The target here was a DOG1 domain-containing protein from cotton (Gossypium), a relative of the proteins known for controlling seed dormancy, and the sequence used may be a single domain of it.

Target sequence: MMREKEQKSIKEGQRQVGAKLQAINYECGQLRRETNRIIQQTATTQIRLALMFNILKAREEGDFAKAHQLTALLREVVAMDELIAQI

The starting design was a minibinder of 90 residues.

Starting binder sequence: MSEEEEVEEKIEKLREKLEEVEEEEVRDVANSIIDVLEIYEKAGQISPEKLEEVLDKLREIIDNYLEKGKSPEEALEELLKITKEYIIGQ

Computed backbone of the complex, before any changes:
Amino acid sequence: MMREKEQKSIKEGQRQVGAKLQAINYECGQLRRETNRIIQQTATTQIRLALMFNILKAREEGDFAKAHQLTALLREVVAMDELIAQI
Amino acid sequence: MSEEEEVEEKIEKLREKLEEVEEEEVRDVANSIIDVLEIYEKAGQISPEKLEEVLDKLREIIDNYLEKGKSPEEALEELLKITKEYIIGQ
């Protein structure tokens, strides 16, 4: 028969482990959300750069219709950045 | 073949198909989306099922552009829609 003091010690250790697991799970959730935001910012940054480069290239080549169309798309990506900032 | 290897093969084939795209803006934007999807995969932020769905949609957009004579503007609008729905909406 296990002593009552040993049973109480085991249960306390189990509670402490449970609390640590909950804290770790909470921290992992926060890291996941922050990582997702960084990836979203990376996406809009890379797409903005691709559009900006091609706008400049189109203007250099005299293709102002393409530059105008790409500028309109760039505005859509800027709107996505505002959405990310509000999430 | 594992799910990870299947996804990697789809990504590789899609990047190879993008080499056929002459319009730099379409190629650059599509490759940027793929780069971000790979980051999501490695970060464990997207399920293999959802990733395959997005890759299939990207492939369809590029196929339609190359095969059905869609304008670069139409392809870019569809690519930005994918970004909004699957990357920003995450």

Every structure and every binding outcome below was computed from modeled complexes of binder and target; nothing was measured.

In its modeled pose, the binder met the target mainly through two of its helices, helix 2 and helix 4, and the target's side of the interface was also almost entirely helical. At the start of helix 2, binder Glu23 and Glu25 formed salt bridges with target Lys66, and binder Glu24 formed one with target Lys57. Further along, binder Val29, Val36 and Ile39 lay against target Leu51, Ala43 and Ile39, while binder Tyr40 hydrogen-bonded to target Asn36. On helix 4, binder Leu76 and Leu80 covered a greasy patch around target Leu73, Val77 and Met80, and binder Ile88 reached target Met80 and Ile84. Binder Glu73, Glu77, Thr83 and Lys84 filled in around them. The variants below were each built on the best design so far, which at first was this one.

The first variant carried Ala43Phe, near the end of helix 2. It was disfavored by the calculation, by a plain margin, and the starting design stayed in place. Binder Ala43 had only grazed target Thr35 and Ile39. The model gave no trustworthy placement for Phe43, so its contacts cannot be read; perhaps so large a ring was hard to fit there.

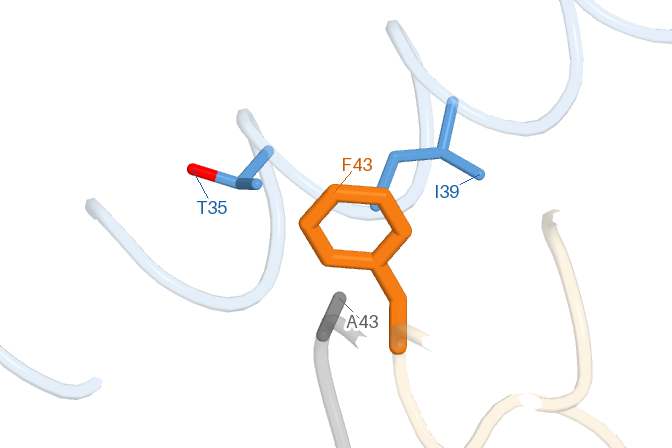
Close-up of Ala43Phe, with the old side chain in gray, the new one in orange and target Thr35 and Ile39 in blue. The close-ups each come from a single predicted structure, whose polar contacts are dashed; the text follows the consensus of the predictions, so the two can differ.

Next came Glu77Gln, on helix 4. This variant was favored by the calculation, by a plain margin, and became the best design so far. Binder Glu77 had rested on target Leu73 but also sat close to target Glu76, which carries the same negative charge. Gln77 kept the contact with Leu73 and is neutral, so the likely gain was relief from that repulsion.

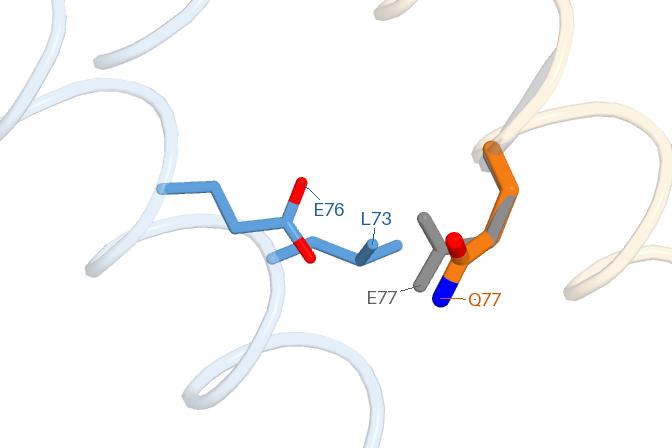
Close-up of Glu77Gln beside target Leu73 and Glu76.

Glu23Asp was then tried, in the loop just before helix 2. The mutation was predicted to weaken binding by a large margin, and it was dropped. Binder Glu23 had formed a salt bridge with target Lys66. Asp23 keeps the negative charge but is shorter, so it may not have reached the lysine as well, though its modeled position was too uncertain to confirm this.

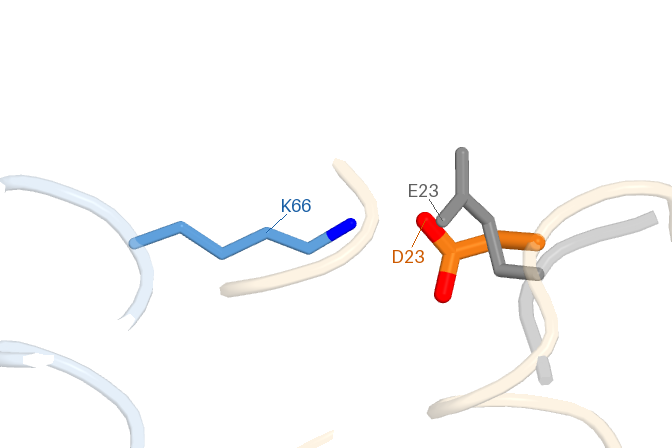
Close-up of Glu23Asp near target Lys66.

The same kind of shortening was tested on helix 4 with Glu73Asp. It was strongly disfavored by the calculation, and the best design so far did not change. Both binder Glu73 and its replacement, Asp73, lay against target Gln69. The contacts therefore do not explain the size of the loss.

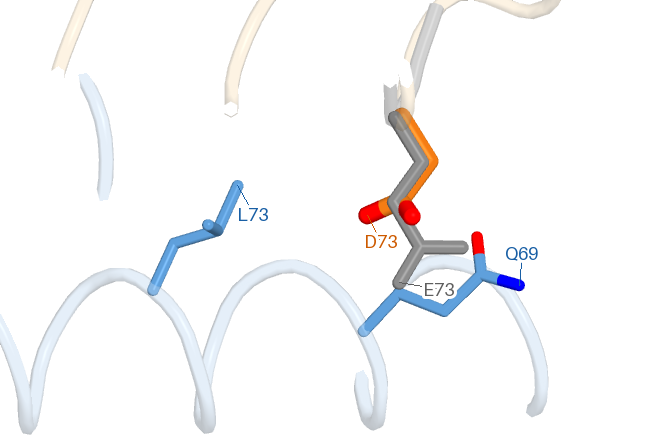
Close-up of Glu73Asp near target Gln69 and Leu73.

The following variant returned to position 77 with Gln77Asn. The calculation put it level with the best design so far, so Gln77 was kept. Binder Gln77 had rested on target Leu73, while the shorter Asn77 only brushed Leu73 and Glu76. Both side chains are neutral, which may matter more here than the extra reach.

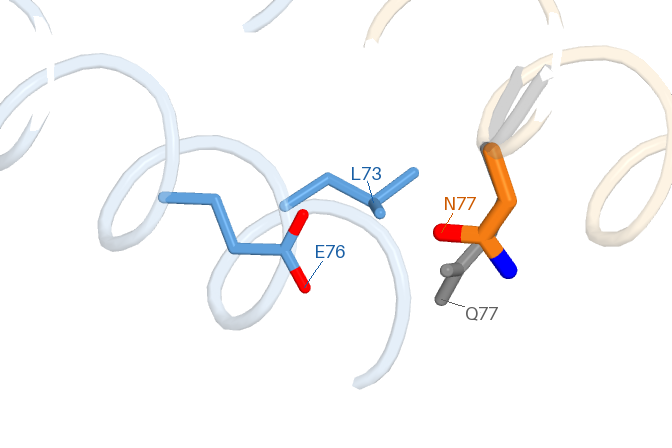
Close-up of Gln77Asn beside target Leu73 and Glu76.

Position 23 came up again with Glu23Met. The variant was predicted to bind far more weakly and was set aside. Methionine is uncharged, so it could not replace the salt bridge between binder Glu23 and target Lys66. No reliable position for Met23 emerged from the model.

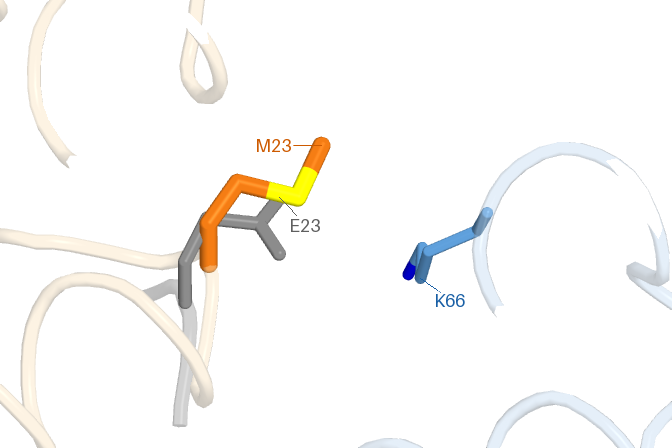
Close-up of Glu23Met near target Lys66.

Lys84Ile changed a residue on helix 4. It was disfavored by the calculation, and heavily, so Lys84 remained. The long side chain of binder Lys84 had lain along target Met80. Ile84 is greasy too, but shorter and without the charge; its placement was uncertain, and the contacts do not show why the penalty was so large.

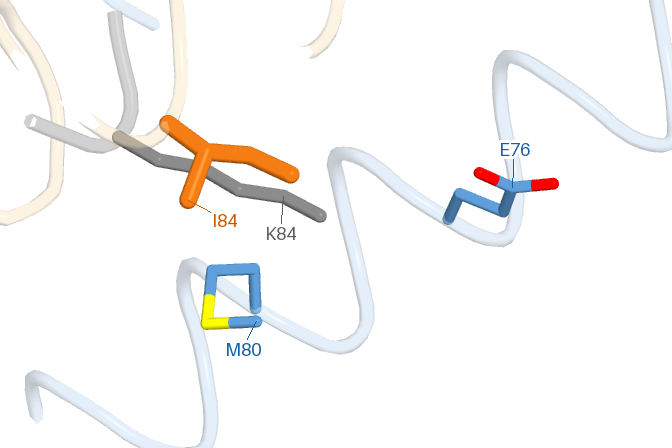
Close-up of Lys84Ile near target Glu76 and Met80.

Val29Tyr put a large aromatic side chain in the middle of the helix 2 contact. This mutation was predicted to weaken binding greatly and was not carried forward. Tyr29 actually touched more than Val29 had, reaching target Ile47 as well as Leu51. Other contacts disappeared, however: binder Ile39 on target Ile39, binder Tyr40 to target Asn36, and binder Gln77 on target Leu73. Binder Glu24 also came close to target Glu61, a like charge. The bulkier ring may have cost more around it than it gained.

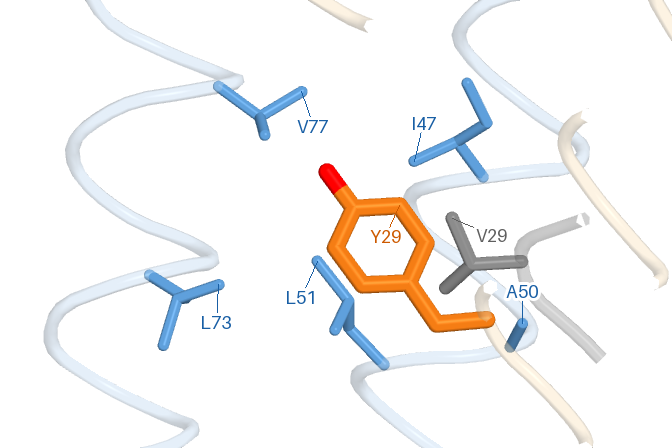
Close-up of Val29Tyr among target Ile47, Ala50, Leu51, Leu73 and Val77.

At the binder's last residue, Gln90Ala was tried. The calculation strongly disfavored it, and Gln90 stayed. That was a large effect for a small contact, since binder Gln90 had only skimmed target Asn36 and Gln40, and Ala90 still grazed Gln40. As with Val29Tyr, the contacts made by binder Ile39, Tyr40 and Gln77 were lost. Those losses may have contributed, but position 90 itself does not account for the result.

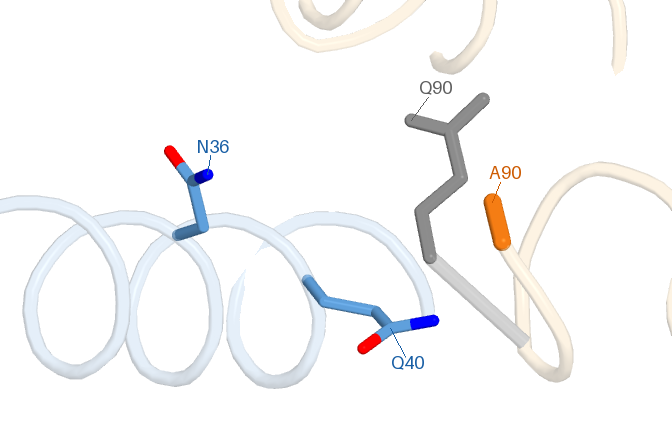
Close-up of Gln90Ala near target Asn36 and Gln40.

Glu23Ile was another uncharged replacement in the loop before helix 2. It was predicted to weaken binding by a wide margin, and Glu23 was retained. As with methionine, isoleucine has no charge to offer target Lys66, which is the likeliest reason. The model did not settle on a dependable position for it.

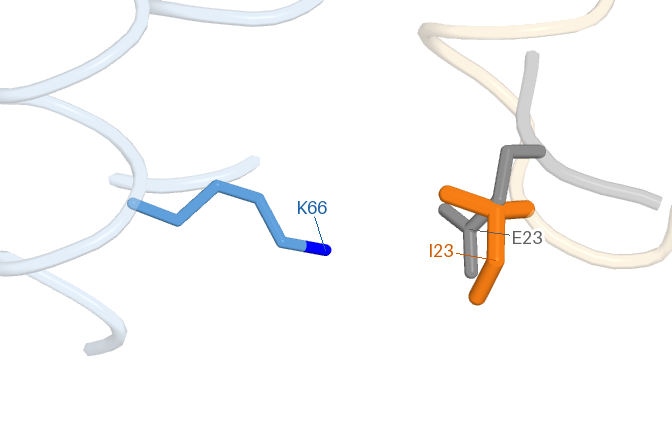
Close-up of Glu23Ile near target Lys66.

The next variant, Ile88His, lay near the end of helix 4. It was disfavored by the calculation by a large margin and went no further. His88 kept the backbone hydrogen bond to target Gln40 and the contacts with Met80 and Ile84, and it added target Thr44 and a hydrogen bond to Asp81. Even so, the contacts of binder Ile39, Tyr40 and Gln77 were lost again. A more polar side chain may also have suited greasy Met80 and Ile84 less well.

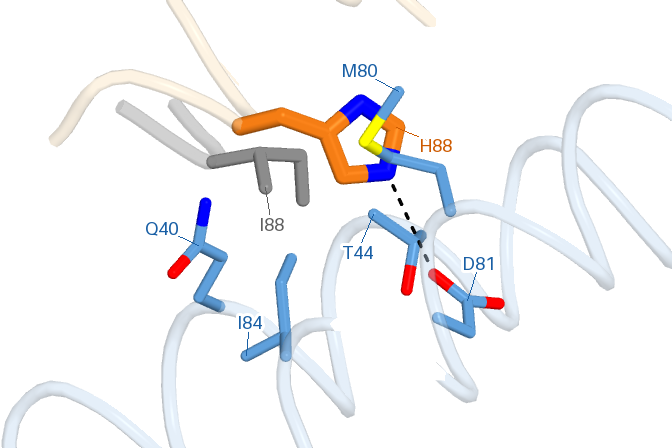
Close-up of Ile88His near target Gln40, Thr44, Met80, Asp81 and Ile84.

Ala43Asp brought a negative charge to position 43. The predicted effect was a severe weakening of binding, and Ala43 was kept. Asp43 lightly touched target Arg32, an opposite charge, but no salt bridge appeared, and it still bordered greasy target Ile39. A charge beside that isoleucine was probably unwelcome. The hydrogen bond from binder Tyr40 to target Asn36 was also lost, while binder Gln45 gained one to the same residue.

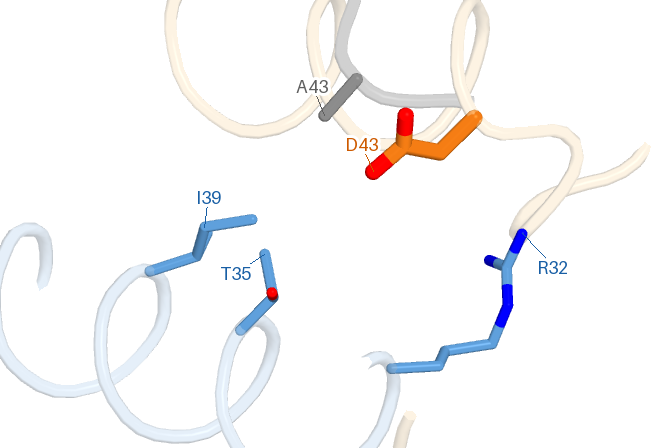
Close-up of Ala43Asp near target Arg32, Thr35 and Ile39.

Glu73Ile swapped a charged side chain on helix 4 for a greasy one. It was favored by the calculation, by a plain margin, and became the best design so far, now carrying Gln77 and Ile73. Binder Glu73 had touched only target Gln69, whereas Ile73 also covered Leu70 and Leu73. Greasy surface meeting greasy surface is the probable reason. There were trade-offs: binder Glu25 and Gln77 each lost some packing, while binder Val29 gained target Ile47 and binder Ile87 gained target Ala43.

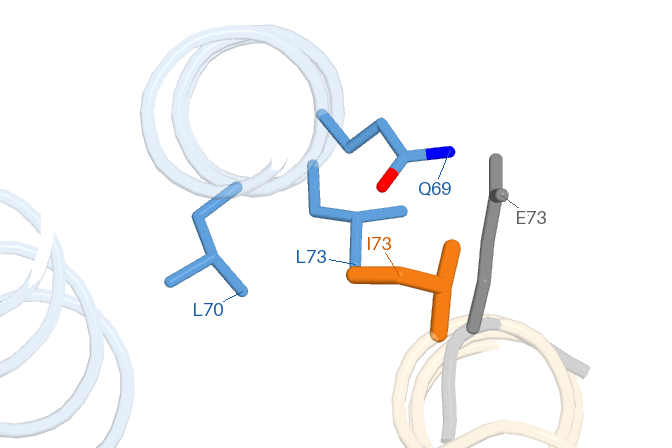
Close-up of Glu73Ile among target Gln69, Leu70 and Leu73.

Glu25Lys reversed a charge at the start of helix 2. The variant was strongly disfavored by the calculation, so the best design so far was unchanged. Binder Glu25 had lain against target Asn54 and formed a salt bridge with target Lys66. A lysine there would likely repel Lys66 instead of attracting it, although its modeled position was unreliable.

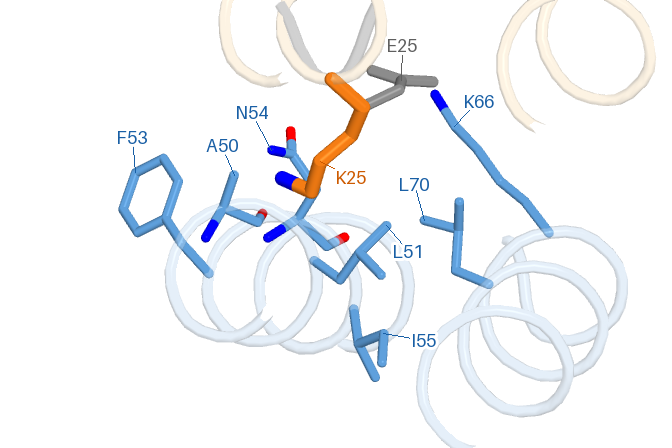
Close-up of Glu25Lys laid onto the earlier design's pose, near target Asn54, Lys66 and Leu70.

Gln45Val altered the loop after helix 2. Binding was predicted to weaken by a large margin, and Gln45 stayed. The side chain of binder Gln45 had hydrogen-bonded to the backbone of target Arg32 and rested on Arg32 and Thr35. Val45 cannot form such a bond through its side chain and merely skirted target Asn36. Contacts from binder Tyr40 and Ile87 were lost as well, so the damage may not have been purely local.

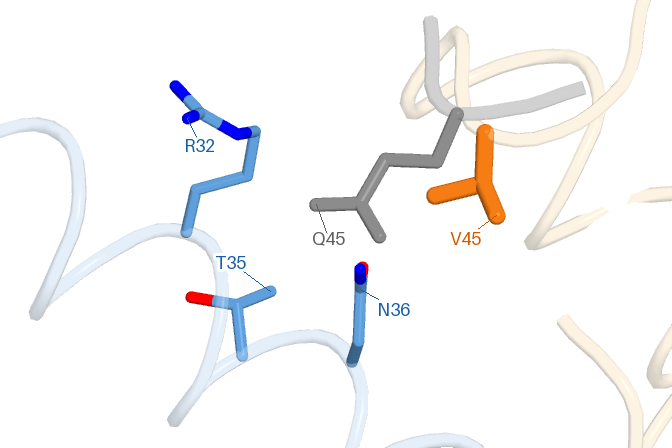
Close-up of Gln45Val near target Arg32, Thr35 and Asn36.

Ile73Val trimmed the greasy side chain at position 73. The calculation saw essentially no change, and Ile73 was kept. Val73 rested only on target Gln69, without the contacts Ile73 had made with Leu70 and Leu73. That the score did not suffer suggests that being greasy counted for more at this position than the exact number of neighbors.

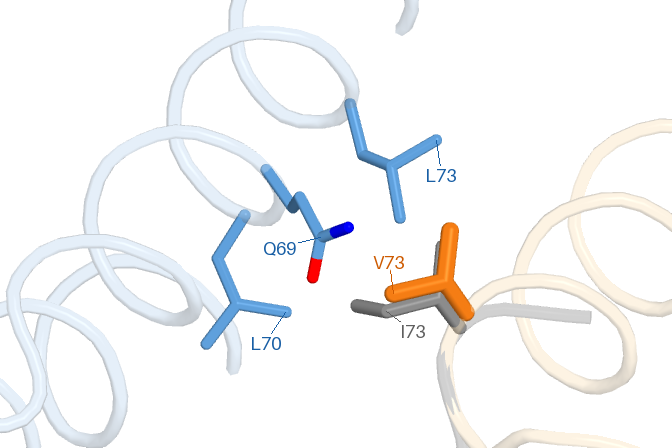
Close-up of Ile73Val near target Gln69, Leu70 and Leu73.

Ile88Lys placed a positive charge where Ile88 had been. It was predicted to weaken binding drastically and was discarded. Lys88 had no lasting contact with the target, so the backbone hydrogen bond to target Gln40 and the packing on Met80 and Ile84 were all gone. A charged side chain was probably a poor match for those two greasy residues. The rest of the interface moved too, with binder Val29 trading target Ile47 for Leu51.

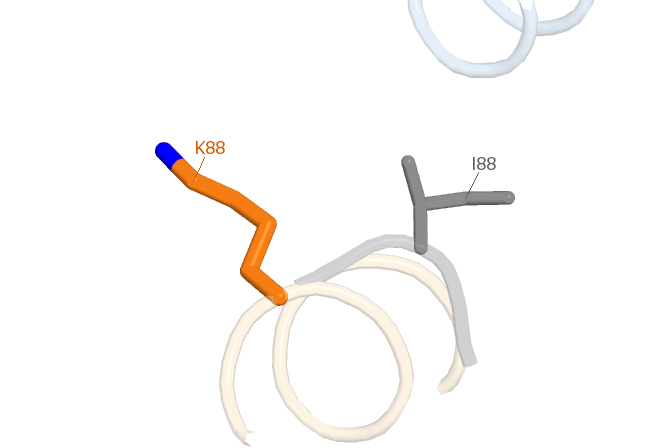
Close-up of Ile88Lys with the old binder laid onto the new pose, where no target residue is close enough to be drawn.

Thr83Phe introduced an aromatic ring on helix 4. This mutation was predicted to strengthen binding, by a plain margin, and the variant became the best design so far. Binder Thr83 had touched only target Ile47, while Phe83 lay against Ala43, Thr44, Ile47 and Met80. Its larger greasy surface is the likely source of the gain. Nearby, binder Tyr40 moved its hydrogen bond from target Asn36 to Gln40, and binder Gln45 lost its bond to the backbone of Arg32.

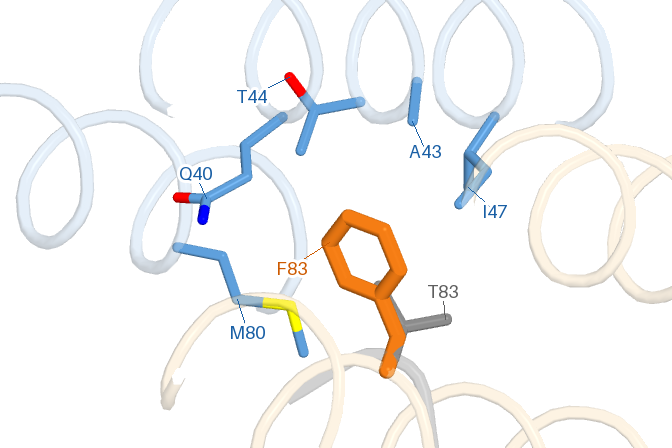
Close-up of Thr83Phe among target Gln40, Ala43, Thr44, Ile47 and Met80.

That variant was the overall best. It differed from the starting design by Glu77Gln, Glu73Ile and Thr83Phe, and together these were predicted to strengthen binding by a large margin.

Final binder sequence: MSEEEEVEEKIEKLREKLEEVEEEEVRDVANSIIDVLEIYEKAGQISPEKLEEVLDKLREIIDNYLEKGKSPIEALQELLKIFKEYIIGQ

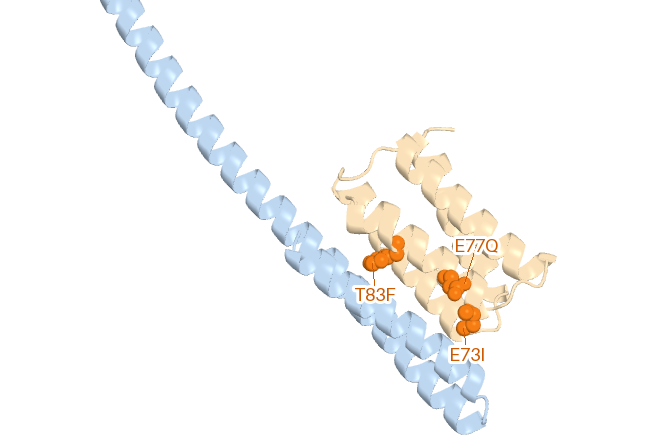
The whole final complex, with the target in pale blue, the binder in pale orange and the side chains changed from the start as orange spheres.

Taken together, the predictions favored a binder with two different ends to its interface. At the start of helix 2, they favored negative charge facing target Lys57 and Lys66. Glu23 could not be replaced by Asp, Met or Ile without a large predicted loss, which points to both charge and length, and reversing the charge at Glu25 was just as costly. Glu24 kept its salt bridge with Lys57 but was never varied.

Along helix 4, the predictions favored greasy side chains facing the target's greasy patch. Position 73 did well with Ile or Val and poorly with Asp, and position 83 gained from Phe. Leu76 and Leu80 lay in the same region, though neither was tested. Ile88 was best left greasy, since His and Lys both fared badly. Position 77, close to target Glu76, favored a neutral side chain, with Gln and Asn about equal.

Size and greasiness did not help everywhere. Tyr at position 29, Phe at position 43 and Ile at position 84 were all disfavored, so Val, small Ala and long Lys were the safer choices there, and Asp at position 43 was worse still. Gln45 and Gln90 were also best kept, though the reason was less clear: the final design did without the hydrogen bond from Gln45, and Gln90 had made little contact to begin with.